# Tracing mutations in a minibinder against a MaoC-like protein

The target was a MaoC-like domain-containing protein from Actinomycetes. Its binding site combined the exposed edge of a β-sheet with a neighboring surface of helices and loops.

Target sequence: MTTVTTTPVIGHAAPPLTYPPLTRTDFVKYQGASGDFHPLHHDESYALETGFPSVFSVGMLQAGLLASYVTDWLGVENLRRFKVRFAEKVWPGDELTCSAKIVDVFDAEDGRRVRIEMTCARQTGVNALVGDAEFLLD

Starting binder, 68 residues: MEKLRMKFIVDVRPPGNPKDVTRVEIEVTTDGDDPEVEIKFEDGKPASRASLNEAFAEAGADLADRFI

Computed backbone of the complex, before any changes:
């Protein structure tokens, strides 16, 4: 059982987590694991010809990092809803920082829940992902 | 504003623990701007690391098919 400390309060934030710089190999590993073989994520010539400065990450790669971050914080077993918007691309060499905070505590049909807001930002401060999630509080 | 909204309900059966079936609702949307993915787990049944991973794999496959 994952413990949320005694009384979650609005404004309470998880410690931010910064991942090591992502590599082109990381993108390829995720493509193999996910089955998303789009050439924009591994074929440099294709990406350049398409008008991008390089290959870039698969969006669900960083969504998975963000999900791991918040579920490590509030317990995967308590997760009830997870929503993200893919706001900006992630490039080779980017260092992603995940952040999250409680913004609401409310009653739902299955009990008390917390709603968190969460982001995954590149080292420049630009958010690649913006989202929110709900966790059962019991 | 024109929106694409796709909703699916899937039974997620983690490898190694097939009795731990979780019903997951996945919604993929766009309004001509950025794509969004929303994943909802069945009330009253805890998620697990395995079921979350499977839900993400399903969401990613659907996103890749529609929004490449």
């Amino acid at each position: 059982m994952t413990t949320v400390t005694t009384t979650p309060v609005i404004g309470h934030a998880a410690p931010p987590l910064t991942y090591p710089p992502l590599t082109r190999t990381d993108f390829v590993k995720y493509q193999g694991a996910s089955g998303d073989f789009h050439p924009l994520h591994h074929d440099e010539s294709y990406a350049l010809e398409t008008g991008f400065p390089s290959v870039f990450s698969v969006g669900m790669l960083q969504a998975g990092l963000l999900a791991s971050y918040v579920t490590d914080w509030l317990g995967v077993e308590n997760l009830r809803r997870f929503k993200v918007r893919f706001a900006e691309k992630v490039w080779p060499g980017d260092e992603l920082t995940c952040s999250a905070k409680i913004v609401d505590v409310f009653d739902a049909e299955d009990g008390r829940r917390v709603r968190i807001e969460m982001t995954c930002a590149r080292q420049t401060g630009v958010n690649a992902l913006v989202g929110d999630a709900e966790f059962l509080l019991d | 504003m024109e929106k694409l909204r796709m909703k699916f309900i899937v039974d997620v059966r983690p490898p190694g623990n097939p009795k731990d079936v979780t019903r997951v609702e996945i919604e993929v949307t766009t309004d001509g701007d950025d794509p969004e993915v929303e994943i909802k787990f069945e009330d009253g049944k805890p998620a697990s690391r395995a079921s979350l991973n499977e839900a993400f794999a399903e969401a990613g496959a659907d996103l890749a098919d529609r929004f490449i």

The binder's third strand paired with the target's sheet through backbone hydrogen bonds to R80, F82, V84 and F86. Beside it lay the binder's helix, whose F56 rested against target M60, A63, G64, A67 and F82.

A script chose the mutations, and each mutant was compared with its template, the best design up to that point. All structures were modeled, and the effects on binding were estimated from them without experimental testing. Mutations always refer to the binder.

## D34E and K45R

Binder loop residue D34 lay against target R85, F86 and A87, forming a salt bridge with R85. Binder K45, in another loop, grazed target R80.

Predicted binding was essentially unchanged, and the template stayed. E34 kept the salt bridge but no longer packed against target F86, while R45 remained peripheral. Both mutations preserved charge, which probably made them easy to accommodate.

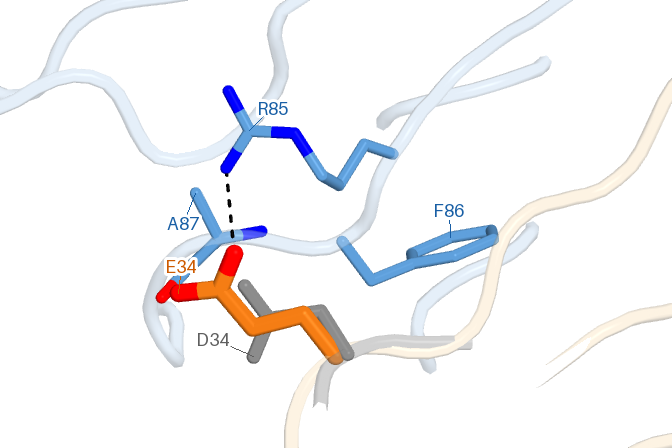
D34E beside target R85, F86 and A87, with the old side chain gray, the new one orange and target residues blue. Dashes in these pictures mark polar contacts in a single prediction; the text follows the consensus of the predictions, so the two can differ.

## S48V and L52V

Binder S48, in the loop before the helix, brushed target V76. In the helix, binder L52 nestled against target V76 and L79.

The mutant was predicted to impair binding and was set aside. V48 gained packing against target V76, but V52 only skimmed target A67 and L79, and binder P46 and L63 also lost contacts. Valine may have been too short to replace leucine, and it is also less suited to helices.

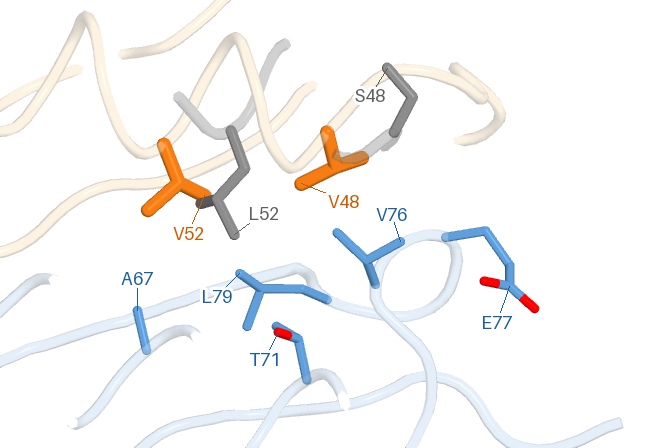
L52V and S48V with target A67, T71, V76, E77 and L79.

## A47G and L52N

Binder loop residue A47 lightly touched target V76, E77, L79 and R80, near the patch covered by binder L52.

These mutations were predicted to impair binding severely and were dropped. No reliable bound arrangement emerged. Polar asparagine plausibly suited the hydrophobic patch poorly, while glycine may have loosened the loop.

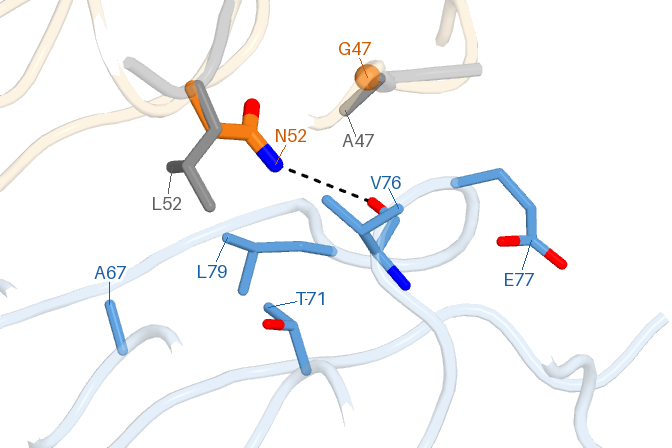
L52N and A47G with target A67, T71, V76, E77 and L79.

## D34T and F41K

Binder D34 formed the salt bridge to target R85. Binder strand residue F41 leaned on target L79 and R80 and shared a backbone hydrogen bond with R80.

Predicted binding was greatly impaired, so the template remained. The binder could not be placed with confidence. Replacing an aromatic ring with a positive charge beside a leucine and an arginine seemed a likely cause, although removing the acid at 34 could have contributed.

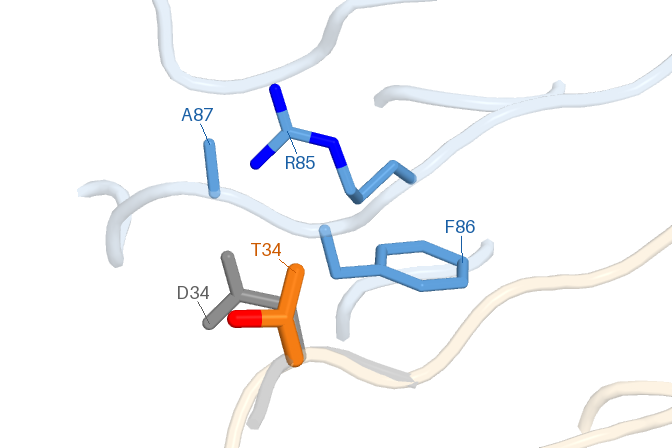
D34T with target R85, F86 and A87.

## D34Y and A47L

Two binder loop residues grew larger: D34, beside target R85, F86 and A87, and A47, which scarcely reached target V76, E77, L79 and R80.

This mutant was predicted to improve binding and became the template. Y34 lay against target R85 and A87 without the salt bridge. L47 packed against target V76 and L79 and made a backbone hydrogen bond with E77. Fuller coverage of the hydrophobic patch was a plausible explanation, but neither mutation was tested alone.

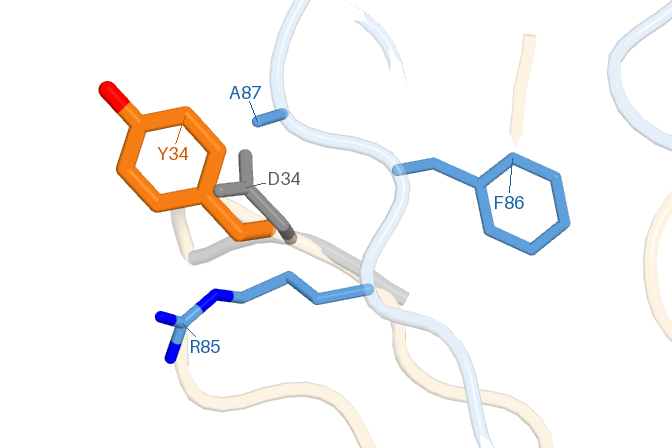
D34Y with target R85, F86 and A87.

## R49K and A57K

In the binder's helix, R49 hydrogen-bonded to target T71, formed a salt bridge with D72 and rested on V76. Binder A57 had no consistent partner.

The pair left predicted binding about the same and was not kept. K49 retained only a glancing contact with target V76, and K57 just reached target A33. Either the arginine's polar contacts mattered little, or the two mutations offset each other.

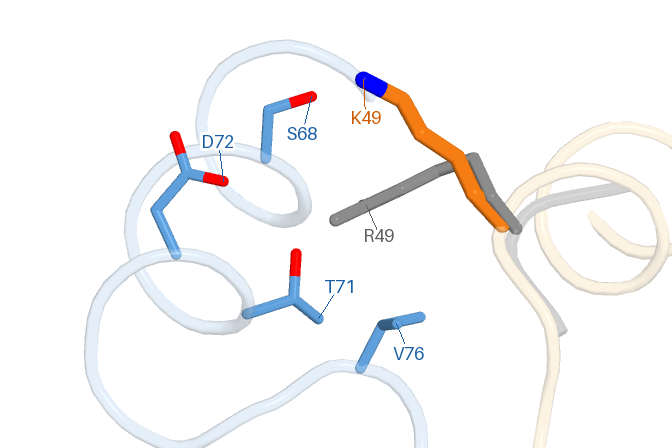
R49K with target S68, T71, D72 and V76.

## F41Y and A59F

Binder F41, against target L79 and R80, gained a hydroxyl. Binder helix residue A59, which grazed target M60, gained a ring.

A large impairment of binding was predicted, and the mutant was discarded. Modeling gave no dependable complex to inspect. The hydroxyl may have lacked a partner, or the new ring may have crowded the helix against its neighbors.

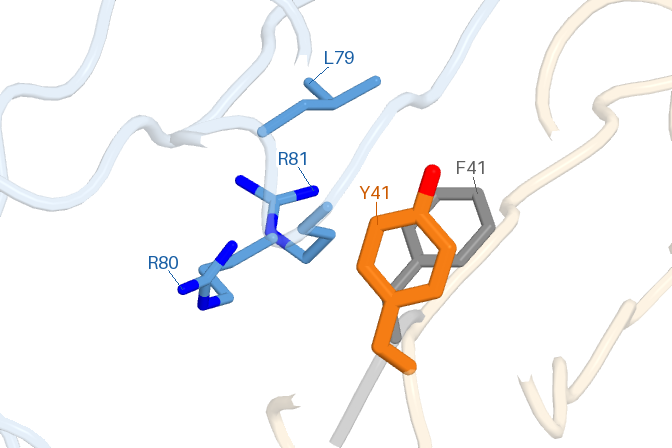
F41Y with target L79, R80 and R81.

## V37G and E38Q

In the binder's pairing strand, V37 made a backbone hydrogen bond with target V84 and touched F86. Binder E38 lay between target R81 and K83, forming a salt bridge with R81.

The mutations were predicted to impair binding sharply and were rejected. The binder's placement became uncertain. Glycine removed a hydrophobic side chain and probably destabilized the strand, while glutamine removed a charge that complemented this basic surface.

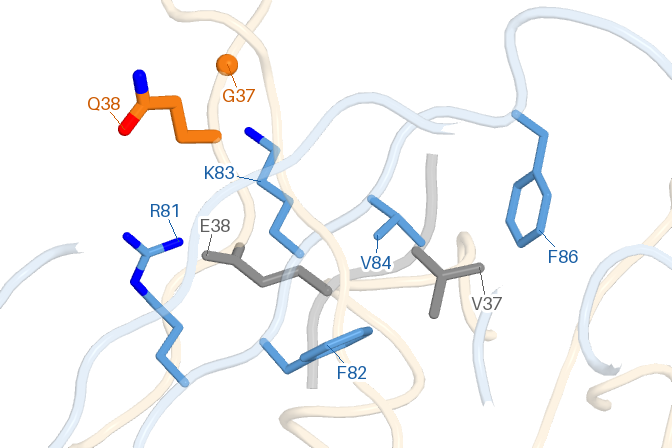
V37G and E38Q laid onto the template's pose, with target R81, F82, K83, V84 and F86.

## E36N and I39F

On the same binder strand, E36 formed salt bridges with target K83 and R85, and I39 paired with the backbone of target F82.

Predicted binding hardly moved, and the template was retained. N36 still touched target R85 but lost the salt bridges. F39 kept the backbone bond and added packing against target M60 and F82. The added packing may have balanced the lost attraction, or both effects may have been small.

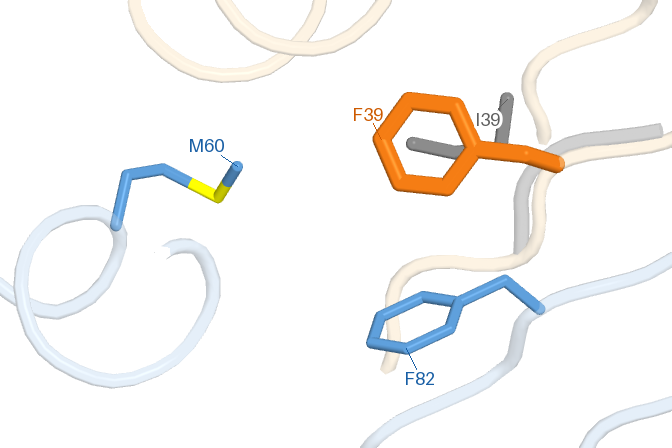
I39F with target M60 and F82.

## Y34Q and F41N

At opposite ends of the binder's strand, Y34 rested on target R85 and A87, and F41 on target L79 and R80.

This mutant was predicted to impair binding greatly and went no further. Q34 added hydrogen bonds to target R85 and the backbone of A87. N41 kept its backbone bond but lost target L79, and binder L47 lost its packing against target V76 and L79. The ring at 41 thus appeared to support a hydrophobic cluster, consistent with the lysine and tyrosine mutants.

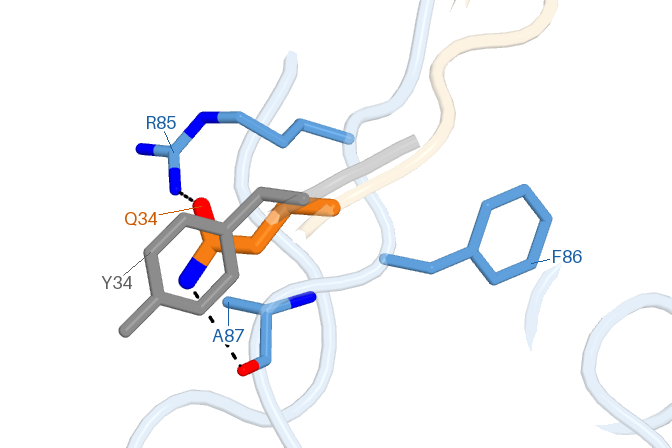
Y34Q with target R85, F86 and A87.

## P35I and A57K

Binder P35, at the start of the strand, touched target F86 and hydrogen-bonded with its backbone. Binder helix residue A57 had no lasting target contact.

Together the mutations were predicted to improve binding, and both entered the template. I35 made the same contacts as proline, K57 brushed target A33 and S34, and binder D43 now lay against target D110, near the like-charged E109. Isoleucine generally suits strands better than proline, but the contacts did not clearly explain the gain.

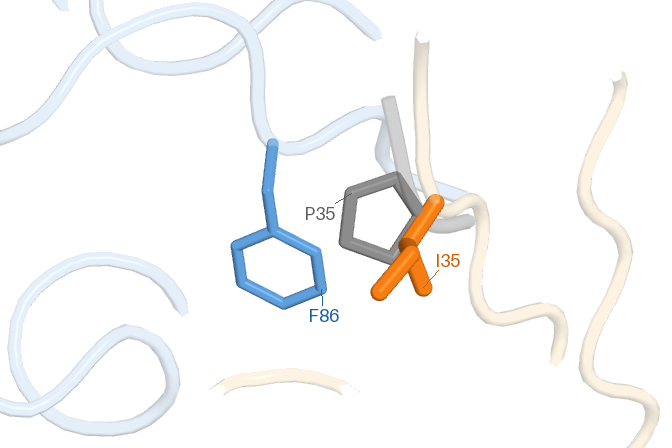
P35I with target F86.

## G60S and A64Y

Farther along the binder's helix, G60 made only slight contact with target M60, and A64 had no regular partner.

Predicted binding improved, making this mutant the template. S60 hydrogen-bonded to target D36 and packed against M60, while Y64 met target H38. Binder K57 settled against target A33, and binder D43 was no longer close to target E109. The helix probably benefited from engaging the target's loop, and perhaps from losing a flexible glycine.

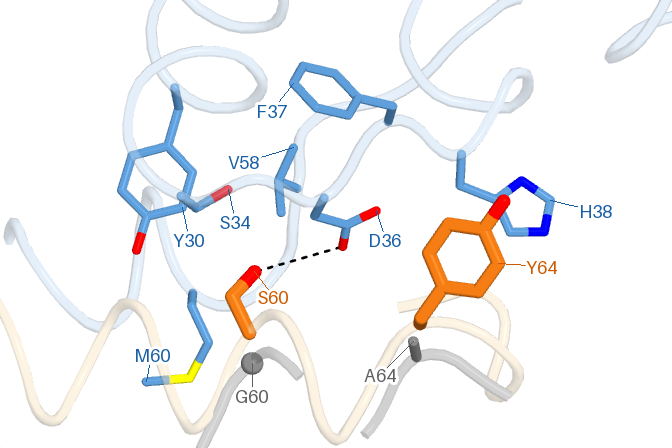
G60S and A64Y with nearby target residues, including D36, H38 and M60.

## D31V and S48T

Both positions lay in binder loops, where D31 had no stable target contact and S48 skimmed target V76.

No clear change in binding was predicted, and neither mutation was retained. V31 and T48 only grazed target R85 and V76, respectively, although binder E36 gained contact with target V84. Both side chains seemed too peripheral to matter much.

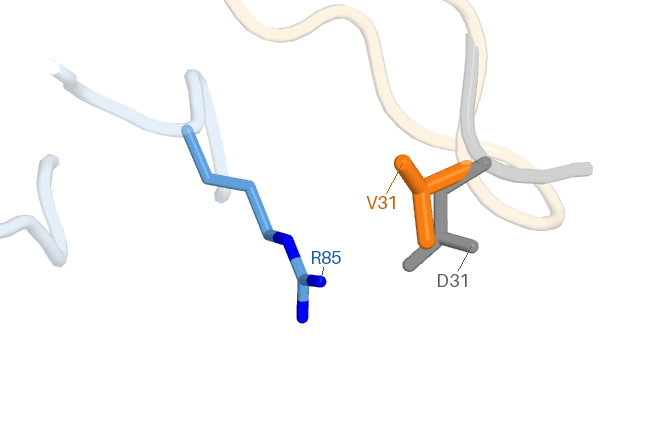
D31V with target R85.

## L47M and R49Y

Binder L47 covered target V76, E77 and L79, while binder R49 engaged target T71, D72 and V76.

The pair was predicted to impair binding heavily, so the template stood. M47 lost target L79. Y49 hydrogen-bonded to target D72 but gave up the salt bridge and the bond to T71. Binder F67 gained contact with target H38, yet binder E36 and S60 lost their links to target K83 and D36. Since lysine had been tolerated at 49, tyrosine's bulk or poorer packing at 47 seemed likelier causes than the lost salt bridge alone.

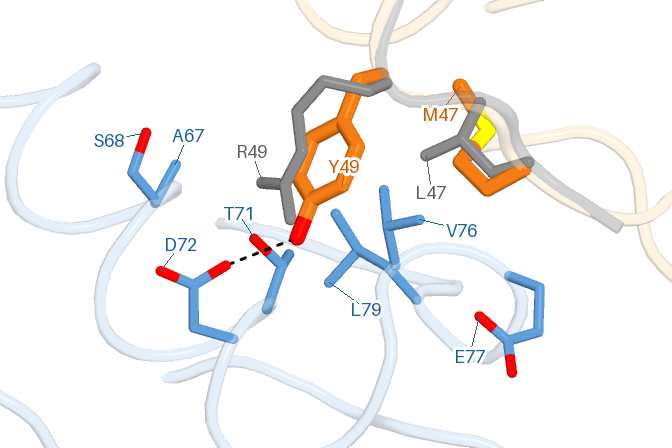
L47M and R49Y with nearby target residues, including T71, D72, V76, E77 and L79.

## D43N and L52E

Binder loop residue D43 formed a salt bridge with target R113 while lying against the like-charged D110. Binder L52 sat on target V76 and L79.

Binding was predicted to be much impaired, and the mutant was left behind. N43 made no persistent contact, E52 kept target V76 but lost L79, and binder F67 lost target F52. A charge on the hydrophobic patch was probably costly, in line with the other replacements of L52, though losing the salt bridge may also have mattered.

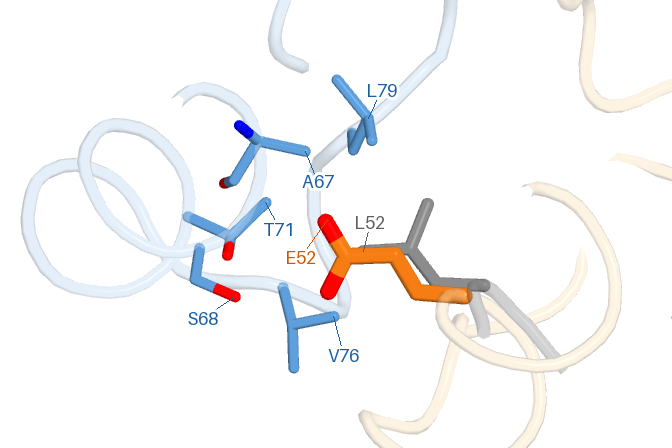
L52E with target A67, S68, T71, V76 and L79.

## E36T and I39L

Binder strand residue E36 paired its charge with target K83 and R85, while binder I39 bonded to the backbone of target F82.

The predicted effect was roughly neutral, and the template was unchanged. T36 touched target K83 without salt bridges, and L39 preserved the backbone bond. As with the earlier mutant at these positions, side-chain identity appeared secondary while strand pairing held.

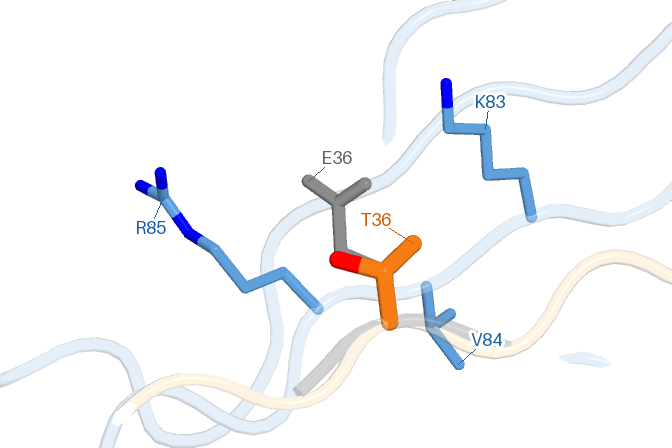
E36T with target K83, V84 and R85.

## D43Y and L63F

Binder D43 contacted target D110 and R113, and binder helix residue L63 fitted against target M60 and F86.

This mutant was predicted to impair binding and was not adopted. Y43 exchanged the salt bridge for a hydrogen bond to target E109, and F63 had no sustained target contact. Binder S60 lost its bond to target D36, and binder F67 lost target L40 and F52. The larger ring at 63 may have displaced this end of the helix, although the mutation at 43 could have shared responsibility.

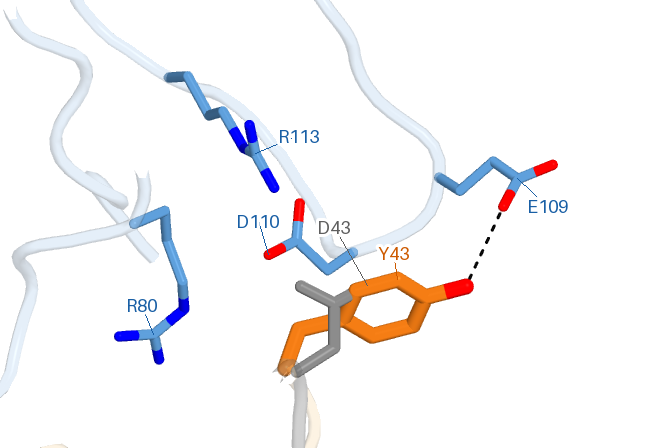
D43Y with target R80, E109, D110 and R113.

## The resulting design and the target's preferences

The best design carried D34Y, P35I, A47L, A57K, G60S and A64Y. Its predicted binding was far better than the starting binder's, and its interface was modeled with confidence.

Final sequence: MEKLRMKFIVDVRPPGNPKDVTRVEIEVTTDGDYIEVEIKFEDGKPLSRASLNEAFKEASADLYDRFI

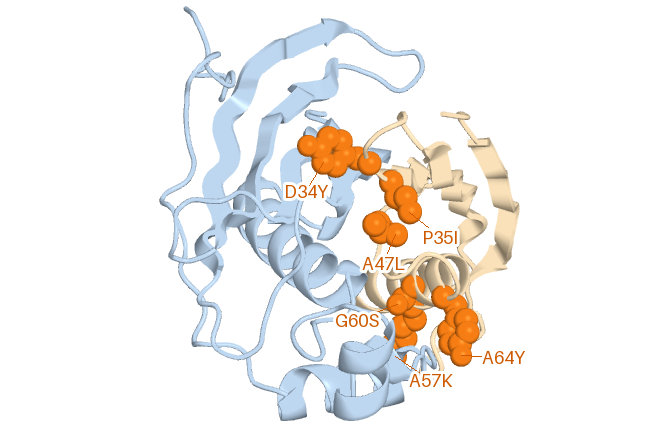
The whole final complex, with the target pale blue, the binder pale orange and side chains that differ from the start as orange spheres.

The predictions favored a binder strand paired along target R80 to F86, using the backbones of binder I35, V37, I39 and F41. Strand-friendly side chains suited this edge, with binder E38 facing target R81 and K83. Binder positions 34, 36 and 39 accepted several side chains, and the salt bridges at 34 and 36 appeared dispensable.

They also favored close hydrophobic coverage of target V76 and L79, supplied by phenylalanine at binder position 41 and leucines at 47 and 52. Along the binder's helix, they favored a small hydrogen-bonding residue at 60 near target D36, leucine at 63 against target M60 and F86, and tyrosine at 64 against target H38. Binder F56 packed broadly but was never varied.

Because mutations came in pairs, individual preferences remained inferences. With that caution, the predictions argued against polar or charged residues at binder position 41, shorter or polar residues at 52, glycine in the pairing strand, and new aromatic bulk at 49, 59 or 63.